User: The target is a SWIM-type domain-containing protein from a Candidatus Bathyarchaeota archaeon.

Target sequence: MYVKLGGCTSRRKSFISKYYDVLAEFNVSRRVVNKALKYLIDRKITISNFNIEQGNVKTVKLLFPSETREDLTHTLVIGEYGVKCDCEASALRGYICSHIVAGLIILDMFFKSVGREFSIRSFPQLHKYIKEHGGNKS

Starting minibinder: QSLNIPMKIDGLSKKELIEEMKRVKREQFEKIDSDKSLSKKQRRRMKRYVLYFLRAIYPIFVLN

The two are predicted to dock like this:
Amino acid sequence: MYVKLGGCTSRRKSFISKYYDVLAEFNVSRRVVNKALKYLIDRKITISNFNIEQGNVKTVKLLFPSETREDLTHTLVIGEYGVKCDCEASALRGYICSHIVAGLIILDMFFKSVGREFSIRSFPQLHKYIKEHGGNKS
Amino acid sequence: QSLNIPMKIDGLSKKELIEEMKRVKREQFEKIDSDKSLSKKQRRRMKRYVLYFLRAIYPIFVLN
């Protein structure tokens, strides 16, 4: 009982709104952030690679089940070269998709766990992704 | 010296994920210990990285 009451109050407090606020700076809607959080809560992720060397993200590769095709998975890679996701929102439209958001949240929580500085707002690979896709108007 | 830690999480219950974390720890530690090119200091650092990774997994995927 105590955990449920405290949990409800804590949910109204702004853990989730932190990610809403940061991602809104990149024009990412709350709906997309909610989808990302659902992948985490439901554990609908496979870590194919997780390689962080001395605080540097070398390769993080995550697999997500497709929302529309039962036997299809989508692949996100966050690495030294930048960010790539093969889902339609990312690959065709250049959006920051829910898969990218989930990966950023995992990195944020990982670096918090190890006690190292990390900021989604200043993450170079995310800014590179935006620059590359924001320049593509097609 | 790069340490890659793959882990399947999709389709696992919380209990199964905890067992997978234990198995991943054993596998990675054995890999580190069997690599005779590593110094004692390098082995300690790589084992600490494995523990940090698993400590991050717990609040992300188990405590939710």

Expert: All structures and outcomes discussed here are computed rather than measured.

User: What does Leu3Asn/Ile5Thr do? In the binder's strand, Leu3 grazes target Phe50 and Asn51, and Ile5 pairs backbones with Phe50.

Expert: Predicted binding is much weaker, and no reliable pose emerges. Two polar replacements may destabilize the strand pairing, though their effects cannot be separated.

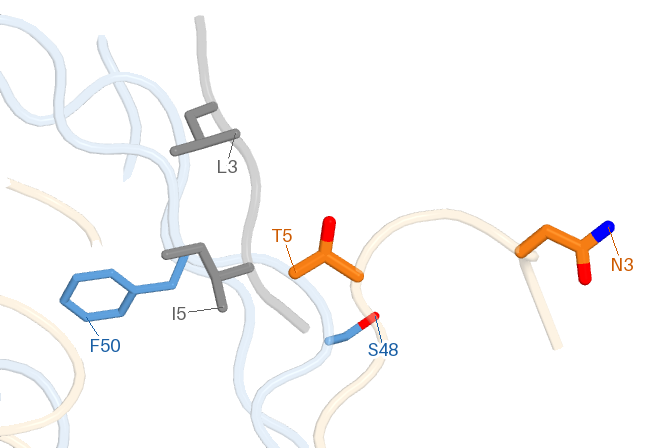
Leu3Asn/Ile5Thr laid onto the parent's pose near target Ser48 and Phe50, with old side chains gray, new ones orange and target residues blue. The close-ups each come from a single predicted structure, whose polar contacts are dashed; the description keeps to bonds found in a majority of the models.

User: And Ile5Gly/Leu17Ile? Besides the strand position, this changes a first-helix residue that brushes target Arg43.

Expert: The calculation strongly disfavors it and cannot place the binder with confidence. Glycine's flexibility may loosen the strand, but the variant does not isolate that effect.

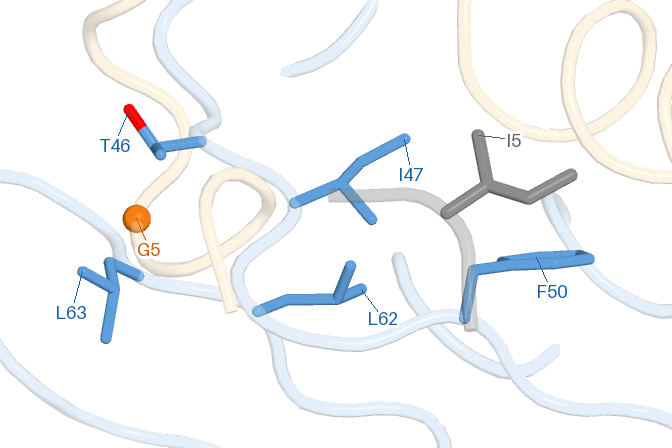
Ile5Gly laid onto the parent's pose near target Ile47 and Phe50.

User: What about Lys8Asn/Ile9Leu/Asp10Asn, where the strand becomes a loop? Lys8 skims target Thr46, Ile9 rests on Arg43 and Ile47, and Asp10 touches Lys44 and pairs backbones with Ile45.

Expert: Predicted binding is stronger, so this becomes the parent. Asn8 hydrogen-bonds to target Thr46, Leu9 packs against Arg43 and Ile45 and pairs backbones with Ile45, and Asn10 adds a backbone bond to Arg43. The extended hydrogen bonding plausibly helps, though credit belongs to the mutations as a group.

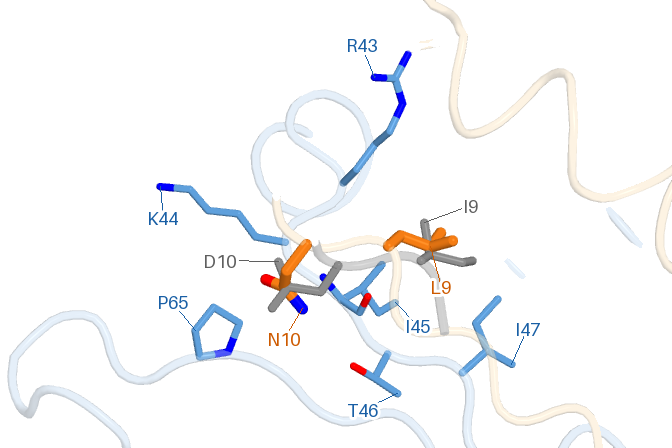
Ile9Leu and Asp10Asn beside target Arg43, Lys44, Ile45 and Ile47.

User: How does Tyr58Arg fare? This second-helix tyrosine has no lasting contact with the target.

Expert: It is disfavored. Arginine makes no lasting contact either, while binder Asn4 loses its hydrogen bond to target Asn49 and binder Leu9 its packing on Ile45. The effect seems indirect.

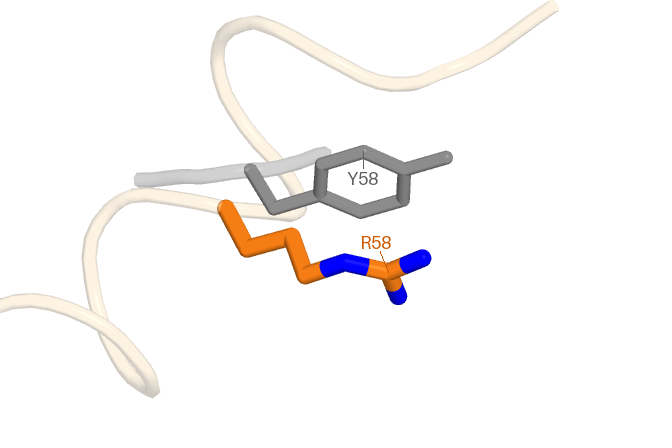
Tyr58Arg, with no target residue close enough to draw.

User: Consider Ile5Val/Ala56Arg/Phe61Asn. Ile5 lightly touches target Ile47 and Ser48, Ala56 sits against Phe110, and Phe61 covers Leu40, Arg43 and Ile45.

Expert: Predicted binding is far weaker, with no dependable pose. A bulky charge and a small amide probably suit these largely nonpolar sites poorly, and valine may contribute too.

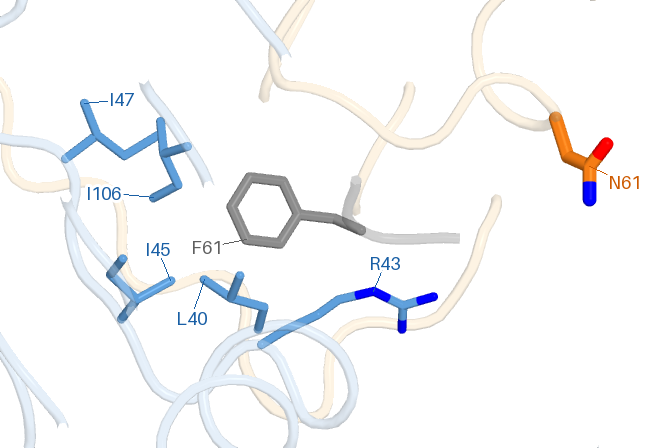
Phe61Asn laid onto the parent's pose near target Leu40, Arg43 and Ile45.

User: What of Ile5Val/Ile60Met? The binder's Ile60 nestles against target Leu40, Ile106 and Met109.

Expert: This is strongly disfavored. Val5 only grazes target Ile47, and Met60 keeps Ile106 and Met109 but trades Leu40 for Phe110. Both remain hydrophobic, so shape may matter at either position.

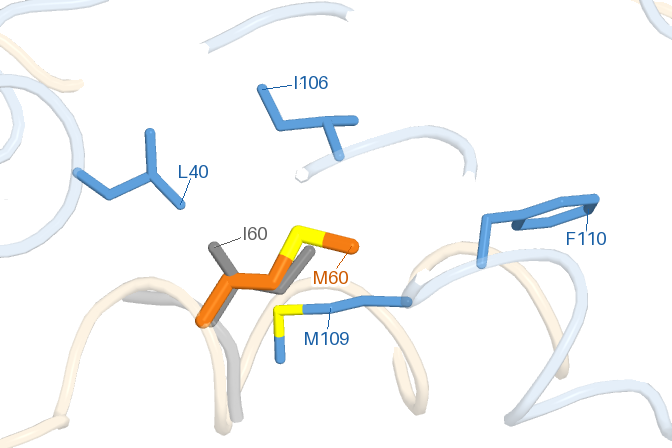
Ile60Met among target Leu40, Ile106, Met109 and Phe110.

User: And Ile5Trp/Ile60Leu, at the same two sites?

Expert: Predicted binding is again much weaker. Trp5 gains no real packing, Leu60 exchanges target Ile106 for Phe15, and binder Leu9 leaves target Ile45. Isoleucine may fit position 60 best, but Ile5 changes in both variants, so the cause is unresolved.

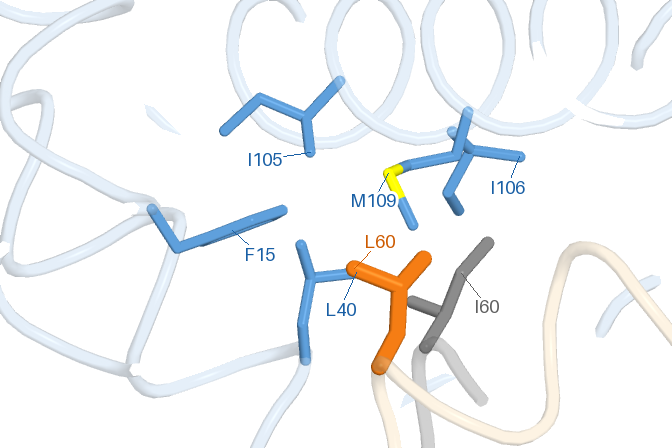
Ile60Leu near target Phe15, Leu40, Ile106 and Met109.

User: What happens with Leu3Tyr? In this parent, Leu3 pairs backbones with target Phe50.

Expert: Predicted binding is about the same, and the parent stays. The pose shifts, with Tyr3 pairing with target Ile52 and lying against Phe110 and Val114. An aromatic ring seems tolerated without a net gain.

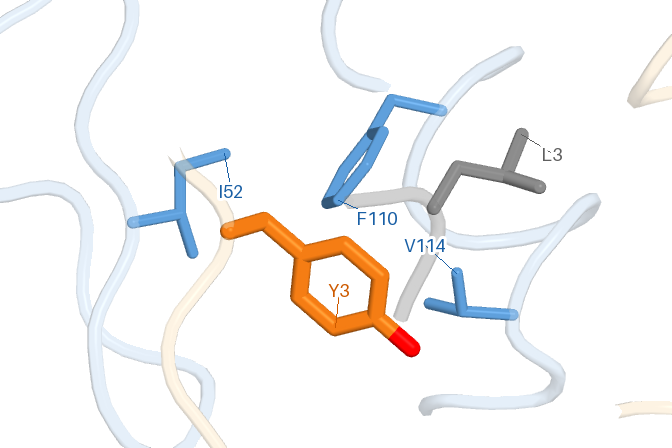
Leu3Tyr near target Ile52, Phe110 and Val114, with the parent laid onto the new pose.

User: How about Met7Leu/Tyr49Glu? Met7 pairs backbones with target Ile47, while Tyr49, in the second helix, packs against Ile52 and Phe110 and hydrogen-bonds to the Ile52 backbone.

Expert: The calculation disfavors it. Leu7 keeps the pairing and adds packing on target Ile47, but Glu49 has no persistent contact. Losing the ring likely outweighs the gains, although neither mutation is isolated.

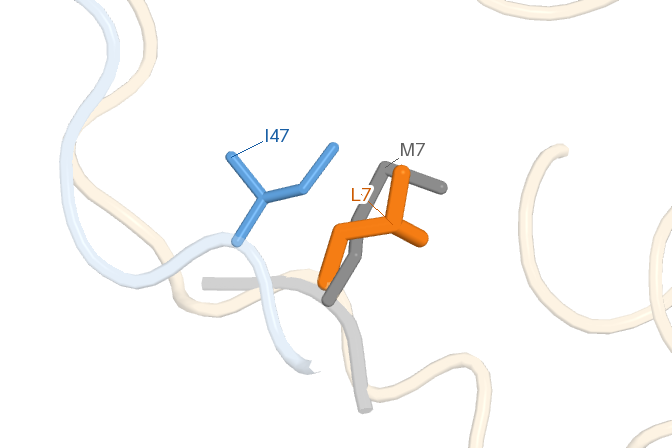
Met7Leu beside target Ile47.

User: And Asn10Gln/Leu12Phe, in the loop? Asn10 bonds to the backbones of target Arg43 and Ile45 and touches Lys44, and Leu12's backbone bonds to Arg43.

Expert: Predicted binding is much weaker, and the pose is uncertain. Larger side chains may disturb the loop shape that supports those bonds.

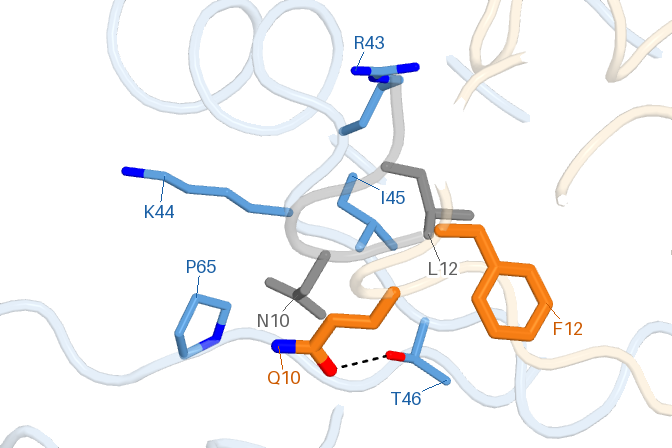
Asn10Gln/Leu12Phe near target Arg43, Lys44 and Ile45.

User: What does Ala56Leu do alone, where the binder's methyl group meets target Phe110?

Expert: It is heavily disfavored, leaving no trustworthy pose. Leucine is nonpolar, so crowding is the likely cause, which would also fit the variant with arginine here.

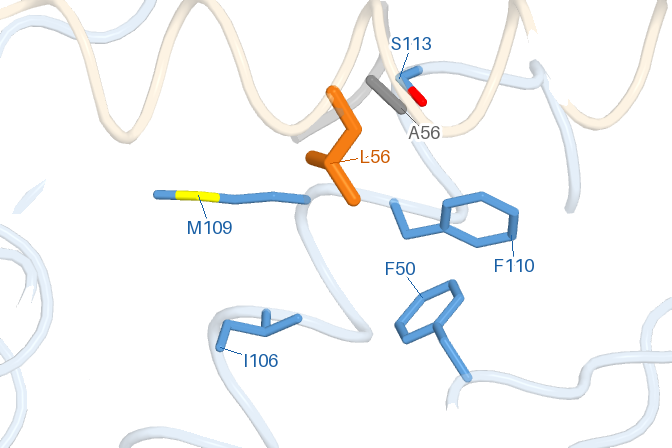
Ala56Leu near target Phe50, Met109 and Phe110.

User: What about Leu17Ile by itself? Leu17 makes only glancing contact with target Arg43.

Expert: Predicted binding is much stronger, making this the new parent. Ile17 packs against target Arg43 as binder Leu9 lets go of it, and binder Leu3 switches its backbone pairing from target Phe50 to Ile52. Isoleucine's branching may better fit the arginine's hydrocarbon stem. This also points to glycine as the problem in Ile5Gly/Leu17Ile, though that variant has a different parent.

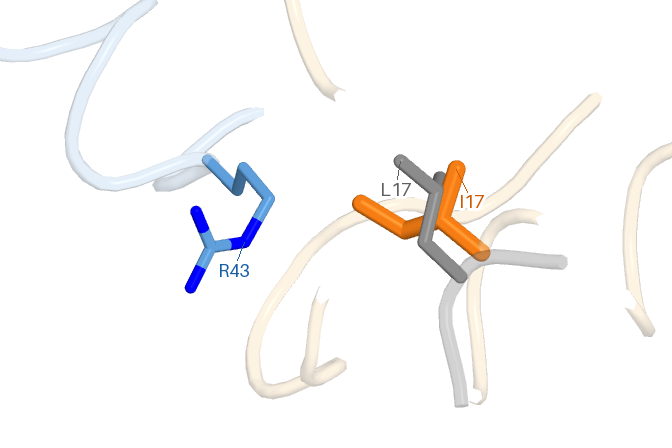
Leu17Ile beside target Arg43.

User: And Tyr52Trp? The binder's Tyr52 lies against target Ser113 and Val114, and its backbone hydrogen-bonds to Ser113.

Expert: Predicted binding is weaker. Tryptophan keeps those contacts and binder Arg55 gains a bond to the Ser113 backbone, but binder Asn4 and Leu9 lose packing on target Asn49 and Ile45. The larger ring may nudge the binder out of position.

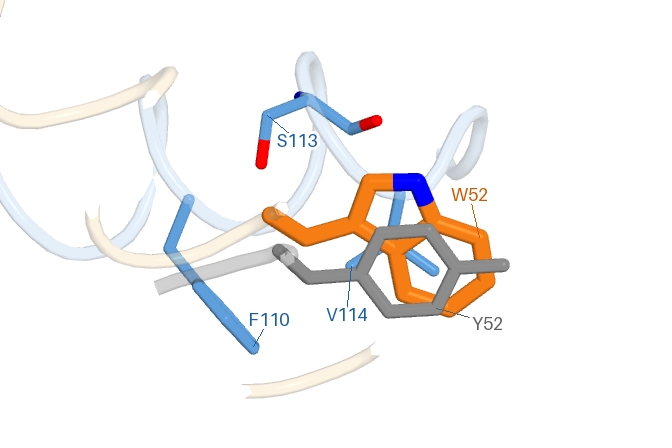
Tyr52Trp near target Phe110, Ser113 and Val114.

User: How does Arg43Lys/Pro59Val compare? Both lie in the second helix, where the binder's own Arg43 makes no stable target contact and Pro59 touches target Met109.

Expert: The calculation favors it, and both mutations carry forward. Lys43 still has no stable contact, Val59 still packs against target Met109, and binder Asn64 gains a backbone bond to target Arg12. Removing proline may regularize the helix end, but lysine's share is unknown.

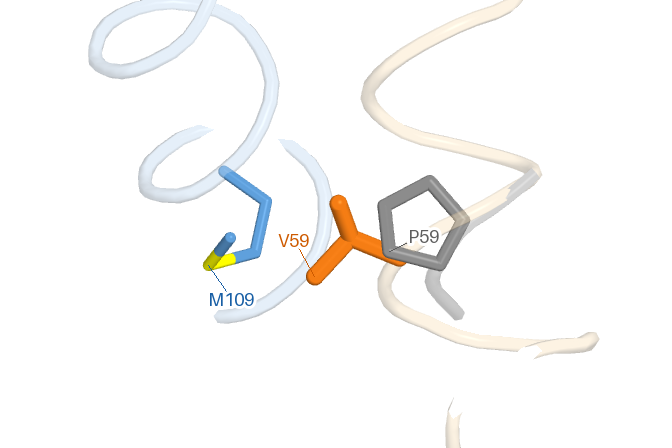
Pro59Val beside target Met109.

User: What about Leu12Lys/Tyr49Glu/Asn64His? The backbones of Leu12 and Asn64 bond to target Arg43 and Arg12, respectively, and Tyr49 now covers Ile52, Gly55, Phe110 and Val114.

Expert: This variant is disfavored. Both backbone bonds survive, and Glu49 touches target Ile52 and bonds to the Gly55 backbone, but it misses Phe110 and Val114. Binder Ser2 also loses its bond to target Asn51. Both Tyr49Glu variants suggest that the ring matters, without isolating it.

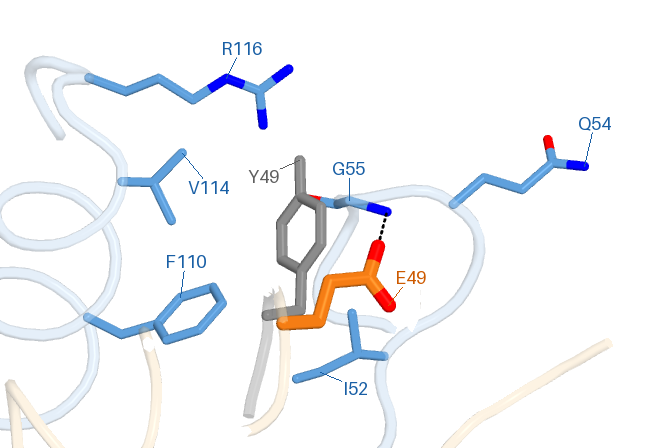
Tyr49Glu near target Ile52, Gly55, Phe110 and Val114.

User: And Phe53Met? This second-helix residue packs against target Ile47, Phe50 and Phe110.

Expert: Predicted binding is far weaker. Methionine retains both target phenylalanines but not Ile47, while binder Tyr49 loses target Phe110 and binder Leu3 loses contacts with Asn51 and Ile52. The broad, rigid ring probably organizes this hydrophobic cluster.

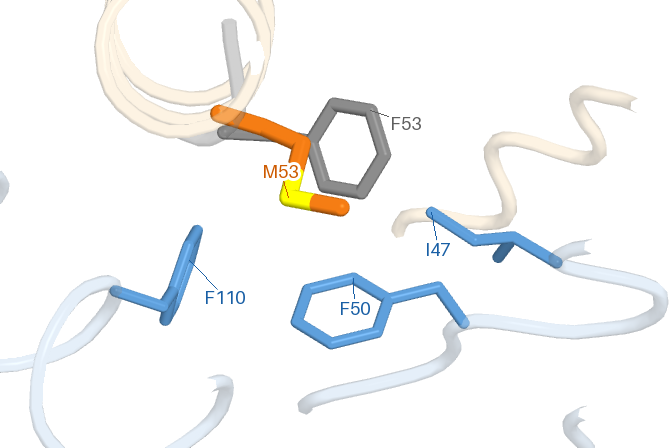
Phe53Met among target Ile47, Phe50 and Phe110.

User: Which design is best overall?

Expert: The one carrying Lys8Asn/Ile9Leu/Asp10Asn, Leu17Ile and Arg43Lys/Pro59Val. Its predicted binding is much stronger than the starting design's, and its interface is modelled with confidence.

Final sequence: QSLNIPMNLNGLSKKEIIEEMKRVKREQFEKIDSDKSLSKKQKRRMKRYVLYFLRAIYVIFVLN

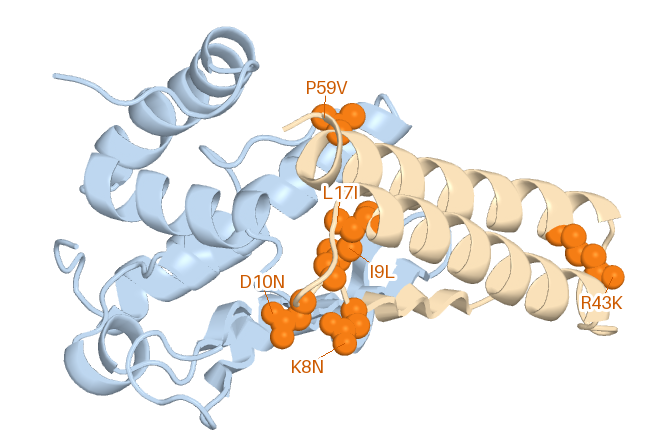
The final complex, with the target pale blue, the binder pale orange and side chains that differ from the start as orange spheres.

User: What does this target want from a binder?

Expert: The predictions favor a strand and loop whose backbone pairs with target Arg43, Ile45, Ile47, Phe50 and Ile52. Here they support Ile5 and the combination of Asn8, Leu9 and Asn10, with Ile17 packing on target Arg43.

They also favor a closely fitted hydrophobic helix. That means aromatic Tyr49, Tyr52 and Phe53 over target Ile47, Phe50, Ile52, Phe110 and Val114, and a small Ala56 against Phe110. Val59, Ile60 and Phe61 then cover target Leu40, Ile45, Ile106 and Met109.

The clearest changes to avoid are extra bulk at binder positions 52 and 56, methionine at 53 and arginine at 58. Replacing Ile5, Ile60 or Phe61, putting glutamate at 49, and enlarging loop residues 10 and 12 are also disfavored, though only in combined mutations.